The binder covered a mostly helical surface of a response regulator from Methanoregulaceae, running from a cluster of phenylalanines, across a loop of prolines and serines, and along the C-terminal helix.

Target sequence: MALILIVEDNETIADSLSFFVKNFARYNTLVANSAEVAYDTLRKGVIPDLIILDIRLPGMDGIDFLSKIHRDTRLKKIKVIIHSSLPVDKVREDLEKRNIFIHHILEKPSSPGDLIATIQEALKENRKE

Starting nanobody (VHH): QVQLQESGGGLVQSGGSLRLSCAASRNISIFFEIGWYRQAPGNQRELVASIISNGFTNYVDSVKGRFTISRDIAENTVYLQMNSLNPEDTAVYYCKGIRFREGRAYQYWGKGTQVTVSS

A model of the two together, with the target as the first chain:
């Protein structure tokens, strides 16, 4: 069963995402309410299959966090979905400046169905024809 | 073939109400989620409201308190009750269904219904 790390500082949003991922997608979840907590979790050896990441975080921002995991050979294989209040085009521009490519970007607010569909697509190495 | 059909659009005065219907050609229980999206000219299609299989509903902030999504399983129909309409609600409204089957997500779109709110 896949493990999904949710990095989100808004407690209400984090709880909603965790609820939907657990109860409708049937995955295990962890929540980190900051990029620092998320990175500490990874350093302690808790390696998720996928991260749902809010770019706009206090302290270490989400793009800084992505840069750190992208540089680490253990962590760069982790699938990432960006869940952002910024327009998709703006997020892609900011990532390109850092030479980072992320396939899956969901603009807030997203429906539970769209979230689950995106998680399944991001984990598509598990999909069979 | 699964099909969704919207109805109930039209012209309404500012402050008025309208109810949209999304009728499914099959039992709506096959859908994990049925939602309403809208698109004004020059804009991207945006989520308005959705209802998932267990009855949970979701709304974007701009419509909270004004719009209500509901479903009638016996009639295979999802409704969007729109109250306190204003000109910014003018758009083509689309019904979308999401079905999960064998690890895949299938999306079904209706053809849309025009809602025009006059001042």
């Amino acid at each position: 069963m896949a493990l999904i790390l949710i990095v989100e500082d808004n407690e209400t949003i984090a709880d909603s995402l965790s609820f939907f991922v657990k109860n409708f997608a049937r995955y295990n979840t962890l929540v980190a309410n900051s990029a620092e907590v998320a990175y500490d979790t990874l350093r302690k050896g808790v390696i998720p299959d996928l991260i749902i990441l809010d770019i706009r975080l206090p302290g270490m921002d989400g793009i800084d966090f992505l840069s750190k995991i992208h540089r680490d050979t253990r962590l760069k294989k982790i699938k990432v979905i960006i869940h952002s209040s910024l327009p998709v085009d703006k997020v892609r521009e900011d990532l390109e400046k850092r030479n980072i490519f992320i396939h899956h970007i969901l603009e807030k607010p997203s429906s539970p169905g769209d979230l689950i569909a995106t998680i399944q697509e991001a984990l598509k190495e598990n999909r069979k024809e | 073939q699964v099909q969704l059909q919207e109805s109930g659009g039209g012209l309404v005065q500012s402050g008025g109400s309208l109810r949209l219907s999304c009728a499914a050609s099959r039992n709506i229980s096959i859908f994990f989620e049925i939602g309403w999206y809208r698109q004004a000219p020059g804009n991207q299609r945006e989520l308005v409201a959705s209802i998932i299989s267990n009855g949970f509903t979701n709304y974007v902030d701009s419509v909270k308190g004004r719009f209500t999504i509901s479903r009638d399983i016996a009639e295979n129909t999802v409704y969007l009750q729109m109250n306190s309409l204003n000109p910014e609600d003018t758009a083509v409204y689309y019904c979308k269904g999401i079905r999960f089957r064998e690890g895949r997500a299938y999306q079904y779109w209706g053809k849309g219904t025009q809602v025009t709110v006059s001042s």

Residues are numbered sequentially along each chain, not by an antibody scheme. All structures and effects on binding described here were computed, and none was measured in a laboratory.

At the start, the binder's CDR2 lay against target F19, F24 and P112, while CDR1 reached from F24 to the beginning of the C-terminal helix. CDR3 followed that helix as far as target Q120, and framework residues met target P109, S111 and D114. Each round edited the reference, meaning the best design up to that point.

## Round 1: position 58

N58→Y in CDR2 improved predicted binding and became part of the reference. The asparagine had rested on target P112, and the tyrosine kept that contact while also reaching target F20. An aromatic ring probably suited this nonpolar patch better than a small amide.

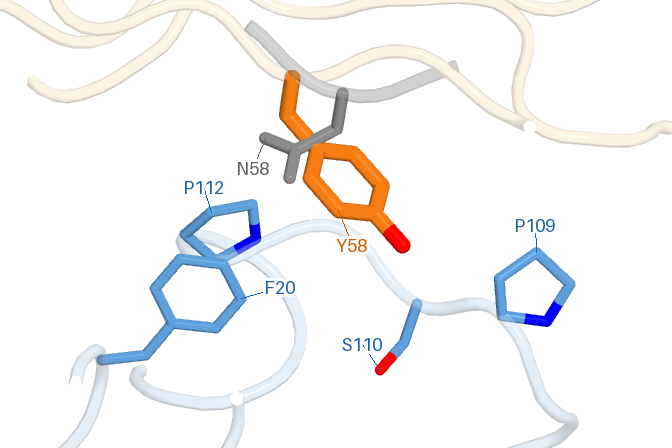
N58→Y beside target F20, P109, S110 and P112, with the old side chain in gray, the new one in orange and target residues in blue. Only one of the repeated predictions is pictured each time, with dashes for its possible hydrogen bonds; the text counts only contacts that most of the models share.

## Round 2: positions 32 and 105

F32→N/A105→M came out behind in the prediction and was dropped. In CDR1, F32 had covered target F24, G113 and I116, whereas the asparagine sat against F20 and F24 in a shifted pose. The methionine in CDR3 still met target A117, but binder F100 left A117 and Q120 for F24. Losing the ring at 32 may have let the binder slide, though neither edit was tested alone.

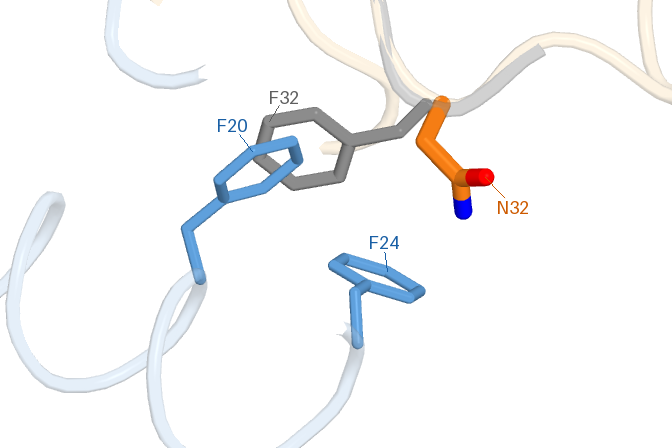
F32→N near target F20 and F24, with the old binder laid onto the new pose.

## Round 3: positions 52, 98 and 100

With I52→F/I98→E/F100→S, predicted binding was far weaker, and the reference stood. The variant could not be placed reliably, so its contacts were unknown. Previously, I52 had touched target F24 and P112, I98 target G113 and D114, and F100 target I116, A117 and Q120. A glutamate facing the acidic D114 was one plausible cause, as were crowding at 52 and lost nonpolar surface at 100.

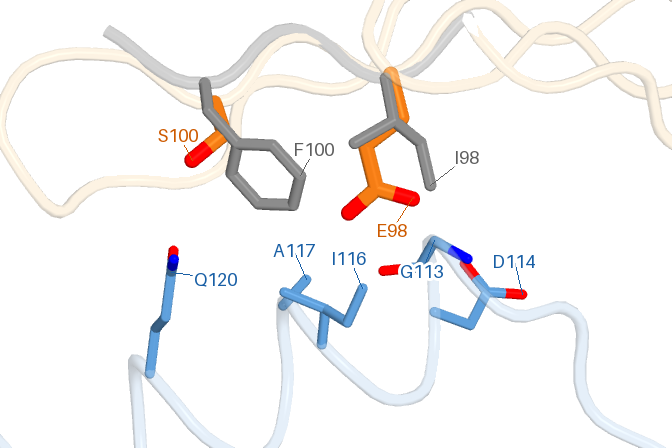
F100→S and I98→E near target G113, D114, I116, A117 and Q120, with the variant laid onto the earlier pose.

## Round 4: positions 58, 100 and 104

Y58→W/F100→N/R104→S reduced predicted binding and was not kept. The tryptophan added target P109 to the tyrosine's contacts, and the serine hydrogen-bonded to target K124, which the arginine had only grazed. However, N100 gave up target I116 and A117 and merely brushed Q120, a loss that may have outweighed those gains.

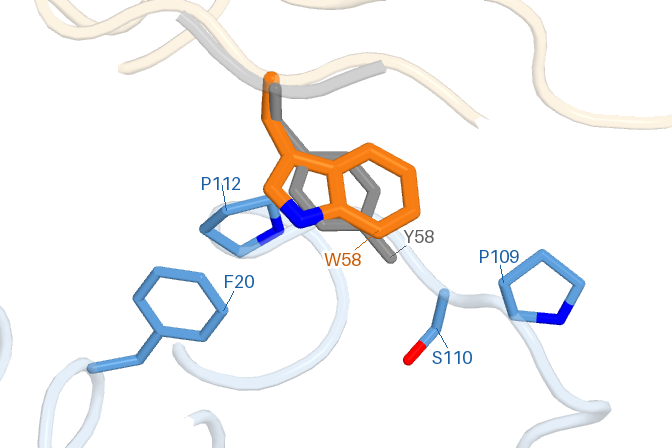
Y58→W beside target F20, P109, S110 and P112.

## Round 5: position 32

F32→M was predicted to be very harmful and was discarded. The methionine retained target G113 but missed F24 and I116. CDR3 contacts also changed, with binder F100 leaving target I116 and binder A105 leaving target A117. This single edit suggested that hydrophobicity was not enough at 32, and that the broad, rigid ring mattered.

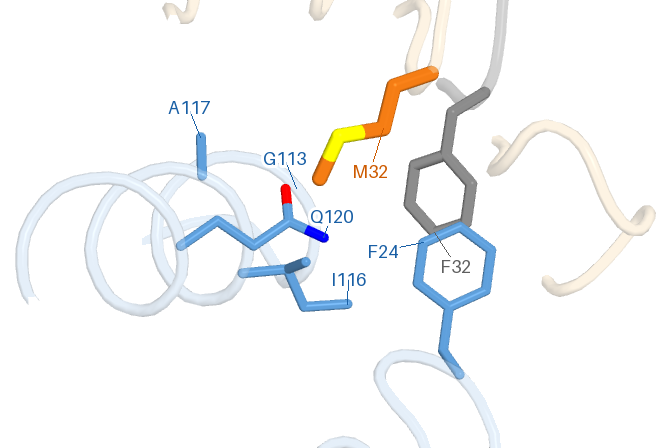
F32→M with target F24, G113, I116, A117 and Q120.

## Round 6: positions 100 and 107

F100→L/Q107→R came out ahead in the prediction, and both CDR3 edits were carried forward. The glutamine had scarcely reached target D114, but the arginine formed salt bridges with D114 and E121 and a hydrogen bond to T118. The leucine kept only target A117, and binder Y37 lost its hydrogen bond to D114. Charge pairing along the acidic side of the helix was the likelier source of the gain, although the edits were not separated.

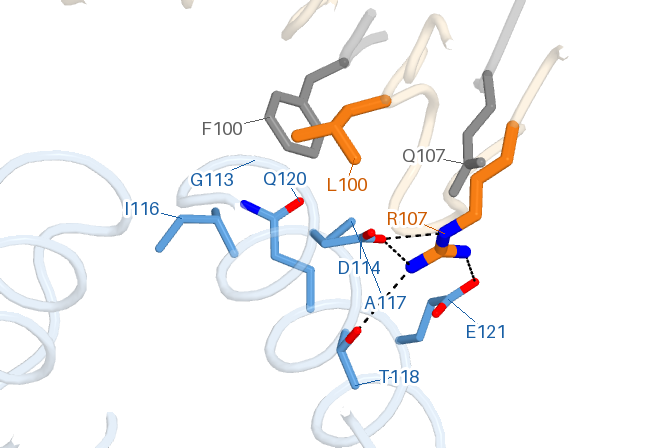
F100→L and Q107→R along target D114, A117, T118 and E121.

## Round 7: positions 32, 54 and 56

F32→V/N54→W/F56→R greatly reduced predicted binding, leaving the reference in place. The valine lost hold of target G113 and I116, and the tryptophan, like the asparagine, only skimmed target F24. Binder F56 had nestled against target F19, F20 and F24, while the arginine just brushed N23 and F24. Stripping rings from this nonpolar surface probably explained much of the drop.

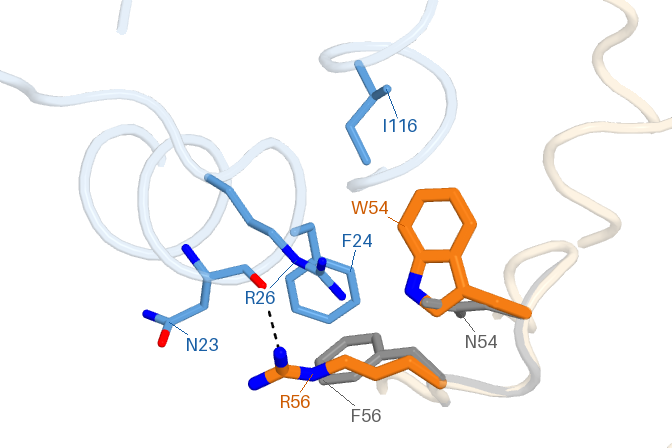
F56→R and N54→W near target N23, F24 and R26, with the old binder laid onto the new pose.

## Round 8: position 98

I98→L left predicted binding essentially unchanged and was not adopted. The leucine stayed on target G113 but no longer touched D114. Binder Y37 regained its hydrogen bond to target D114, while binder R107 lost its salt bridge to target E121 and binder A105 lost its packing. These changes may have roughly cancelled.

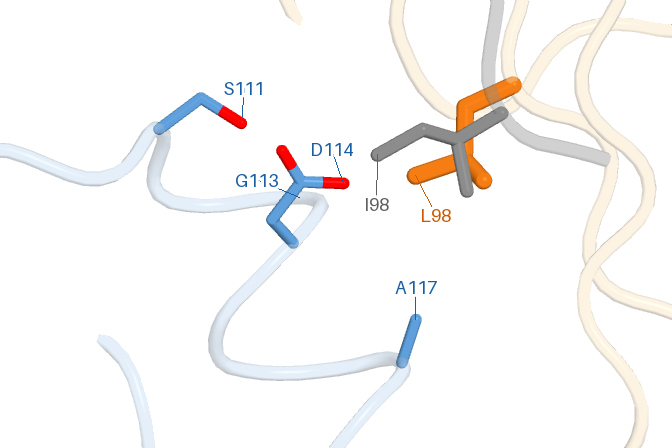
I98→L beside target S111, G113, D114 and A117.

## Round 9: positions 56, 100 and 107

F56→G/L100→F/R107→N was inferior by the score and was set aside. The restored F100 recovered target I116 and Q120. The glycine, however, had no side chain to offer the target's phenylalanines, and the asparagine replaced none of the arginine's bonds to target D114, T118 and E121. The recovered packing apparently could not make up for these losses.

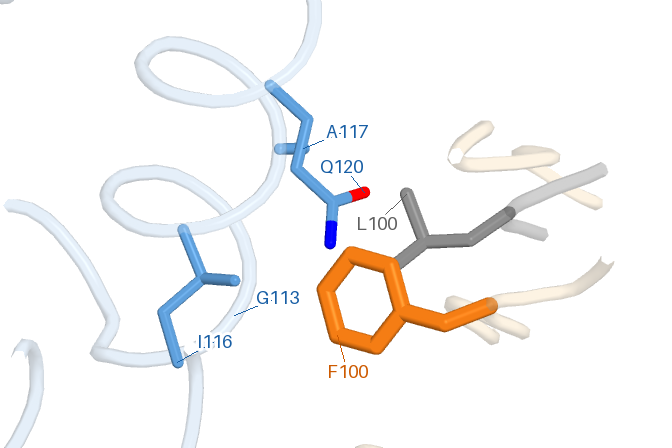
L100→F with target G113, I116, A117 and Q120.

## Round 10: positions 52, 103 and 105

After I52→D/G103→W/A105→R, predicted binding was weaker, so the reference was retained. In a shifted pose, W103 lay on target K124 and K128, and R105 formed salt bridges with target D114 and E121. Meanwhile, the aspartate lost the isoleucine's contacts with target F24 and P112, and binder F56 came off target F19 and F20. A charge beside the aromatic cluster may have cost more than CDR3 gained.

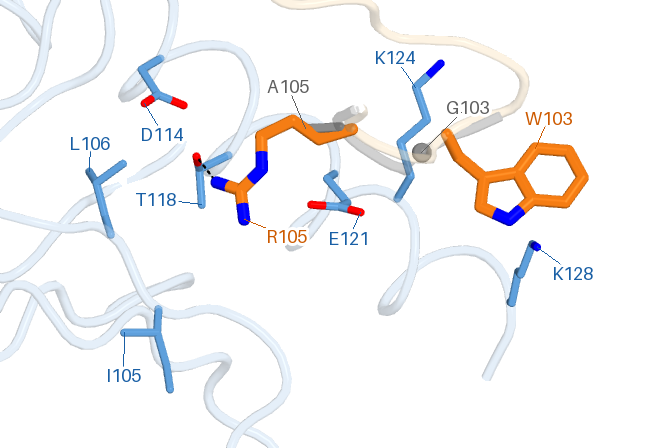
A105→R and G103→W near target D114, T118, E121, K124 and K128, with the old binder laid onto the new pose.

## Round 11: positions 33 and 100

E33→Q/L100→P fell far behind in the prediction and was rejected. No dependable binding arrangement emerged. Binder E33 had hydrogen-bonded to target S111 and the backbone of G113, at the start of a helix, where a negative charge is generally favorable. A neutral amide may have served poorly there, or the proline, replacing a contact with target A117, may have distorted CDR3.

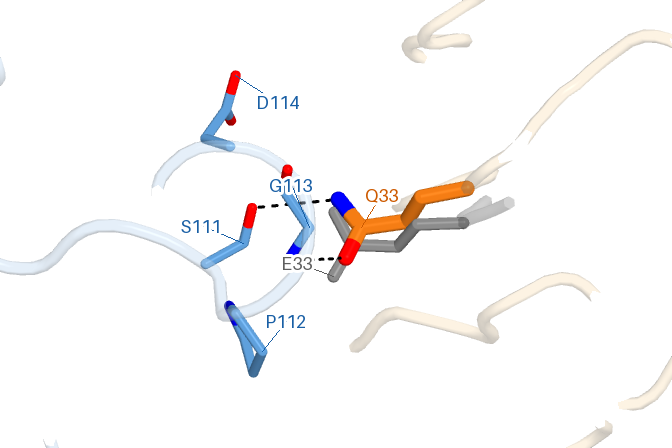
E33→Q beside target S111, P112, G113 and D114.

## Round 12: positions 33, 105 and 107

E33→M/A105→H/R107→N made predicted binding much weaker and was not carried forward. The binder's placement was again too uncertain to give contacts. Methionine could not reproduce the glutamate's hydrogen bonds, asparagine lacked the charge to pair with target D114 and E121, and histidine added bulk near target A117. Any of these could have contributed.

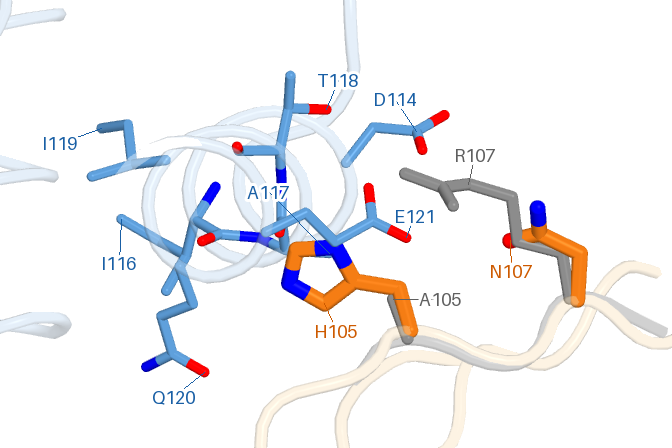
A105→H and R107→N near target D114, A117, T118 and E121, with the variant laid onto the earlier pose.

## Round 13: positions 32, 102 and 103

F32→Y/E102→D/G103→L was predicted to be harmful, and the reference stayed. The tyrosine met target G113 and I116 just as the phenylalanine had. Position 102 lost its backbone hydrogen bond to target K124, on which the new leucine leaned instead. Replacing a flexible glycine may have reshaped the loop, but a penalty from the tyrosine's hydroxyl could not be excluded.

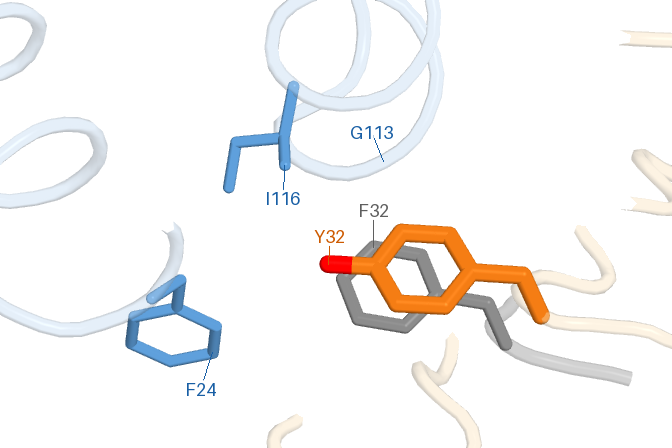
F32→Y with target F24, G113 and I116.

## Round 14: positions 53, 58 and 104

S53→N/Y58→F/R104→P gave stronger predicted binding and became the reference. Position 53 made no lasting contact before or after, and F58 kept target F20 and P112 without the hydroxyl. Binder R104 had sat near the likewise positive target K124, whereas the proline rested on target E121, and the backbone of binder A105 now hydrogen-bonded to that glutamate. Relieved repulsion and a stiffer loop were plausible reasons, though no edit was isolated.

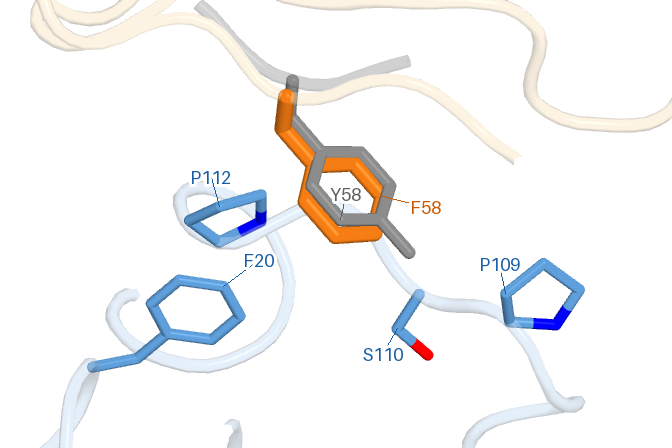
Y58→F beside target F20, P109, S110 and P112.

## Round 15: position 105

A105→Y reduced predicted binding, so the alanine remained. The tyrosine found no stable partner and lost the alanine's backbone hydrogen bond to target E121. The bond from the backbone of binder E102 to target K124 disappeared too, suggesting that the large ring unsettled the loop.

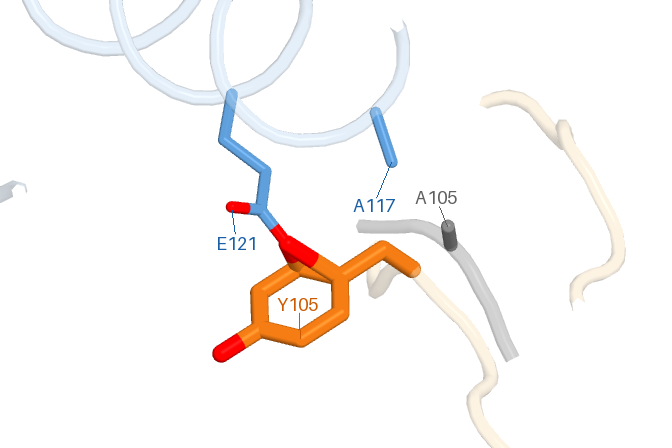
A105→Y near target A117 and E121.

## Round 16: positions 54 and 107

N54→L/R107→A was far inferior by the score and was dropped. Position 54 gave up only a glancing contact with target F24, but the alanine removed the salt bridges to target D114 and E121. The CDR3 backbone bonds to target E121 and K124 also vanished. The arginine had probably anchored the loop, although the leucine may have shared the blame.

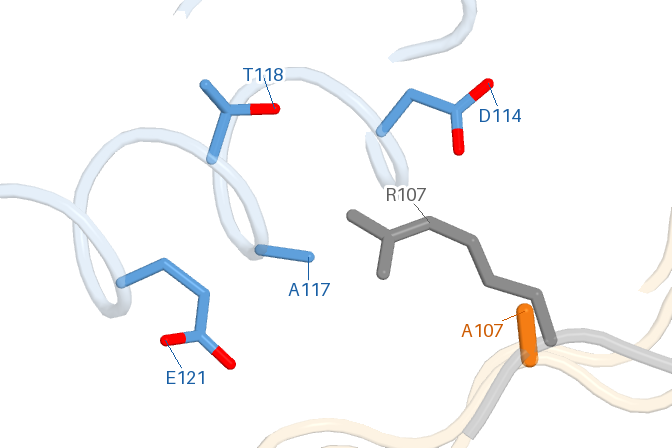
R107→A with target D114, A117, T118 and E121.

## The resulting design

The best design came from round 14 and carried S53→N/N58→F/F100→L/R104→P/Q107→R relative to the start. Its predicted binding was far stronger than the starting nanobody's, and its interface was modelled with confidence.

Final sequence: QVQLQESGGGLVQSGGSLRLSCAASRNISIFFEIGWYRQAPGNQRELVASIINNGFTFYVDSVKGRFTISRDIAENTVYLQMNSLNPEDTAVYYCKGIRLREGPAYRYWGKGTQVTVSS

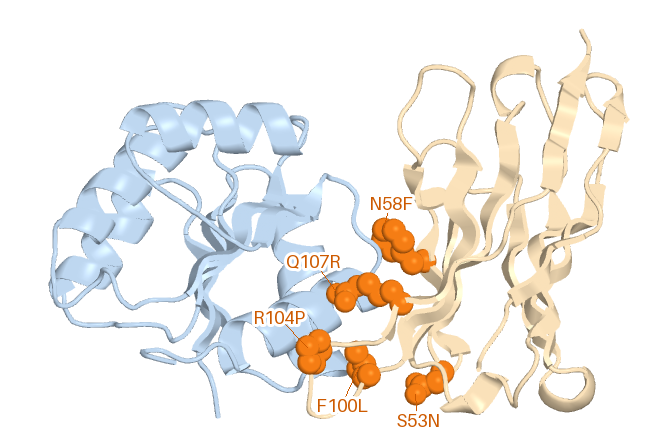
The whole final complex, with the target in pale blue, the binder in pale orange and side chains that differ from the start as orange spheres.

Over target F19, F20, F24 and P112, the predictions favored a nonpolar CDR2, with isoleucine at binder position 52 and aromatic rings at 56 and 58. Around the start of the target's C-terminal helix, they favored binder F32 for packing and apparently E33 for hydrogen bonding, though E33 was changed only alongside other residues. Binder Y37, L47 and K96 also made contact here but were never varied, and position 98 accepted isoleucine or leucine.

Along that helix, the preferred binder had R107 pairing with target D114 and E121, L100 on target A117, and a compact P104 and A105 in a loop whose backbone bonded to target E121 and K124. The clearest things to avoid were methionine at binder position 32 and tyrosine at 105. Combined edits also argued against charges facing the phenylalanine cluster, small polar residues or proline at 100, and removing the charge at 33 or 107.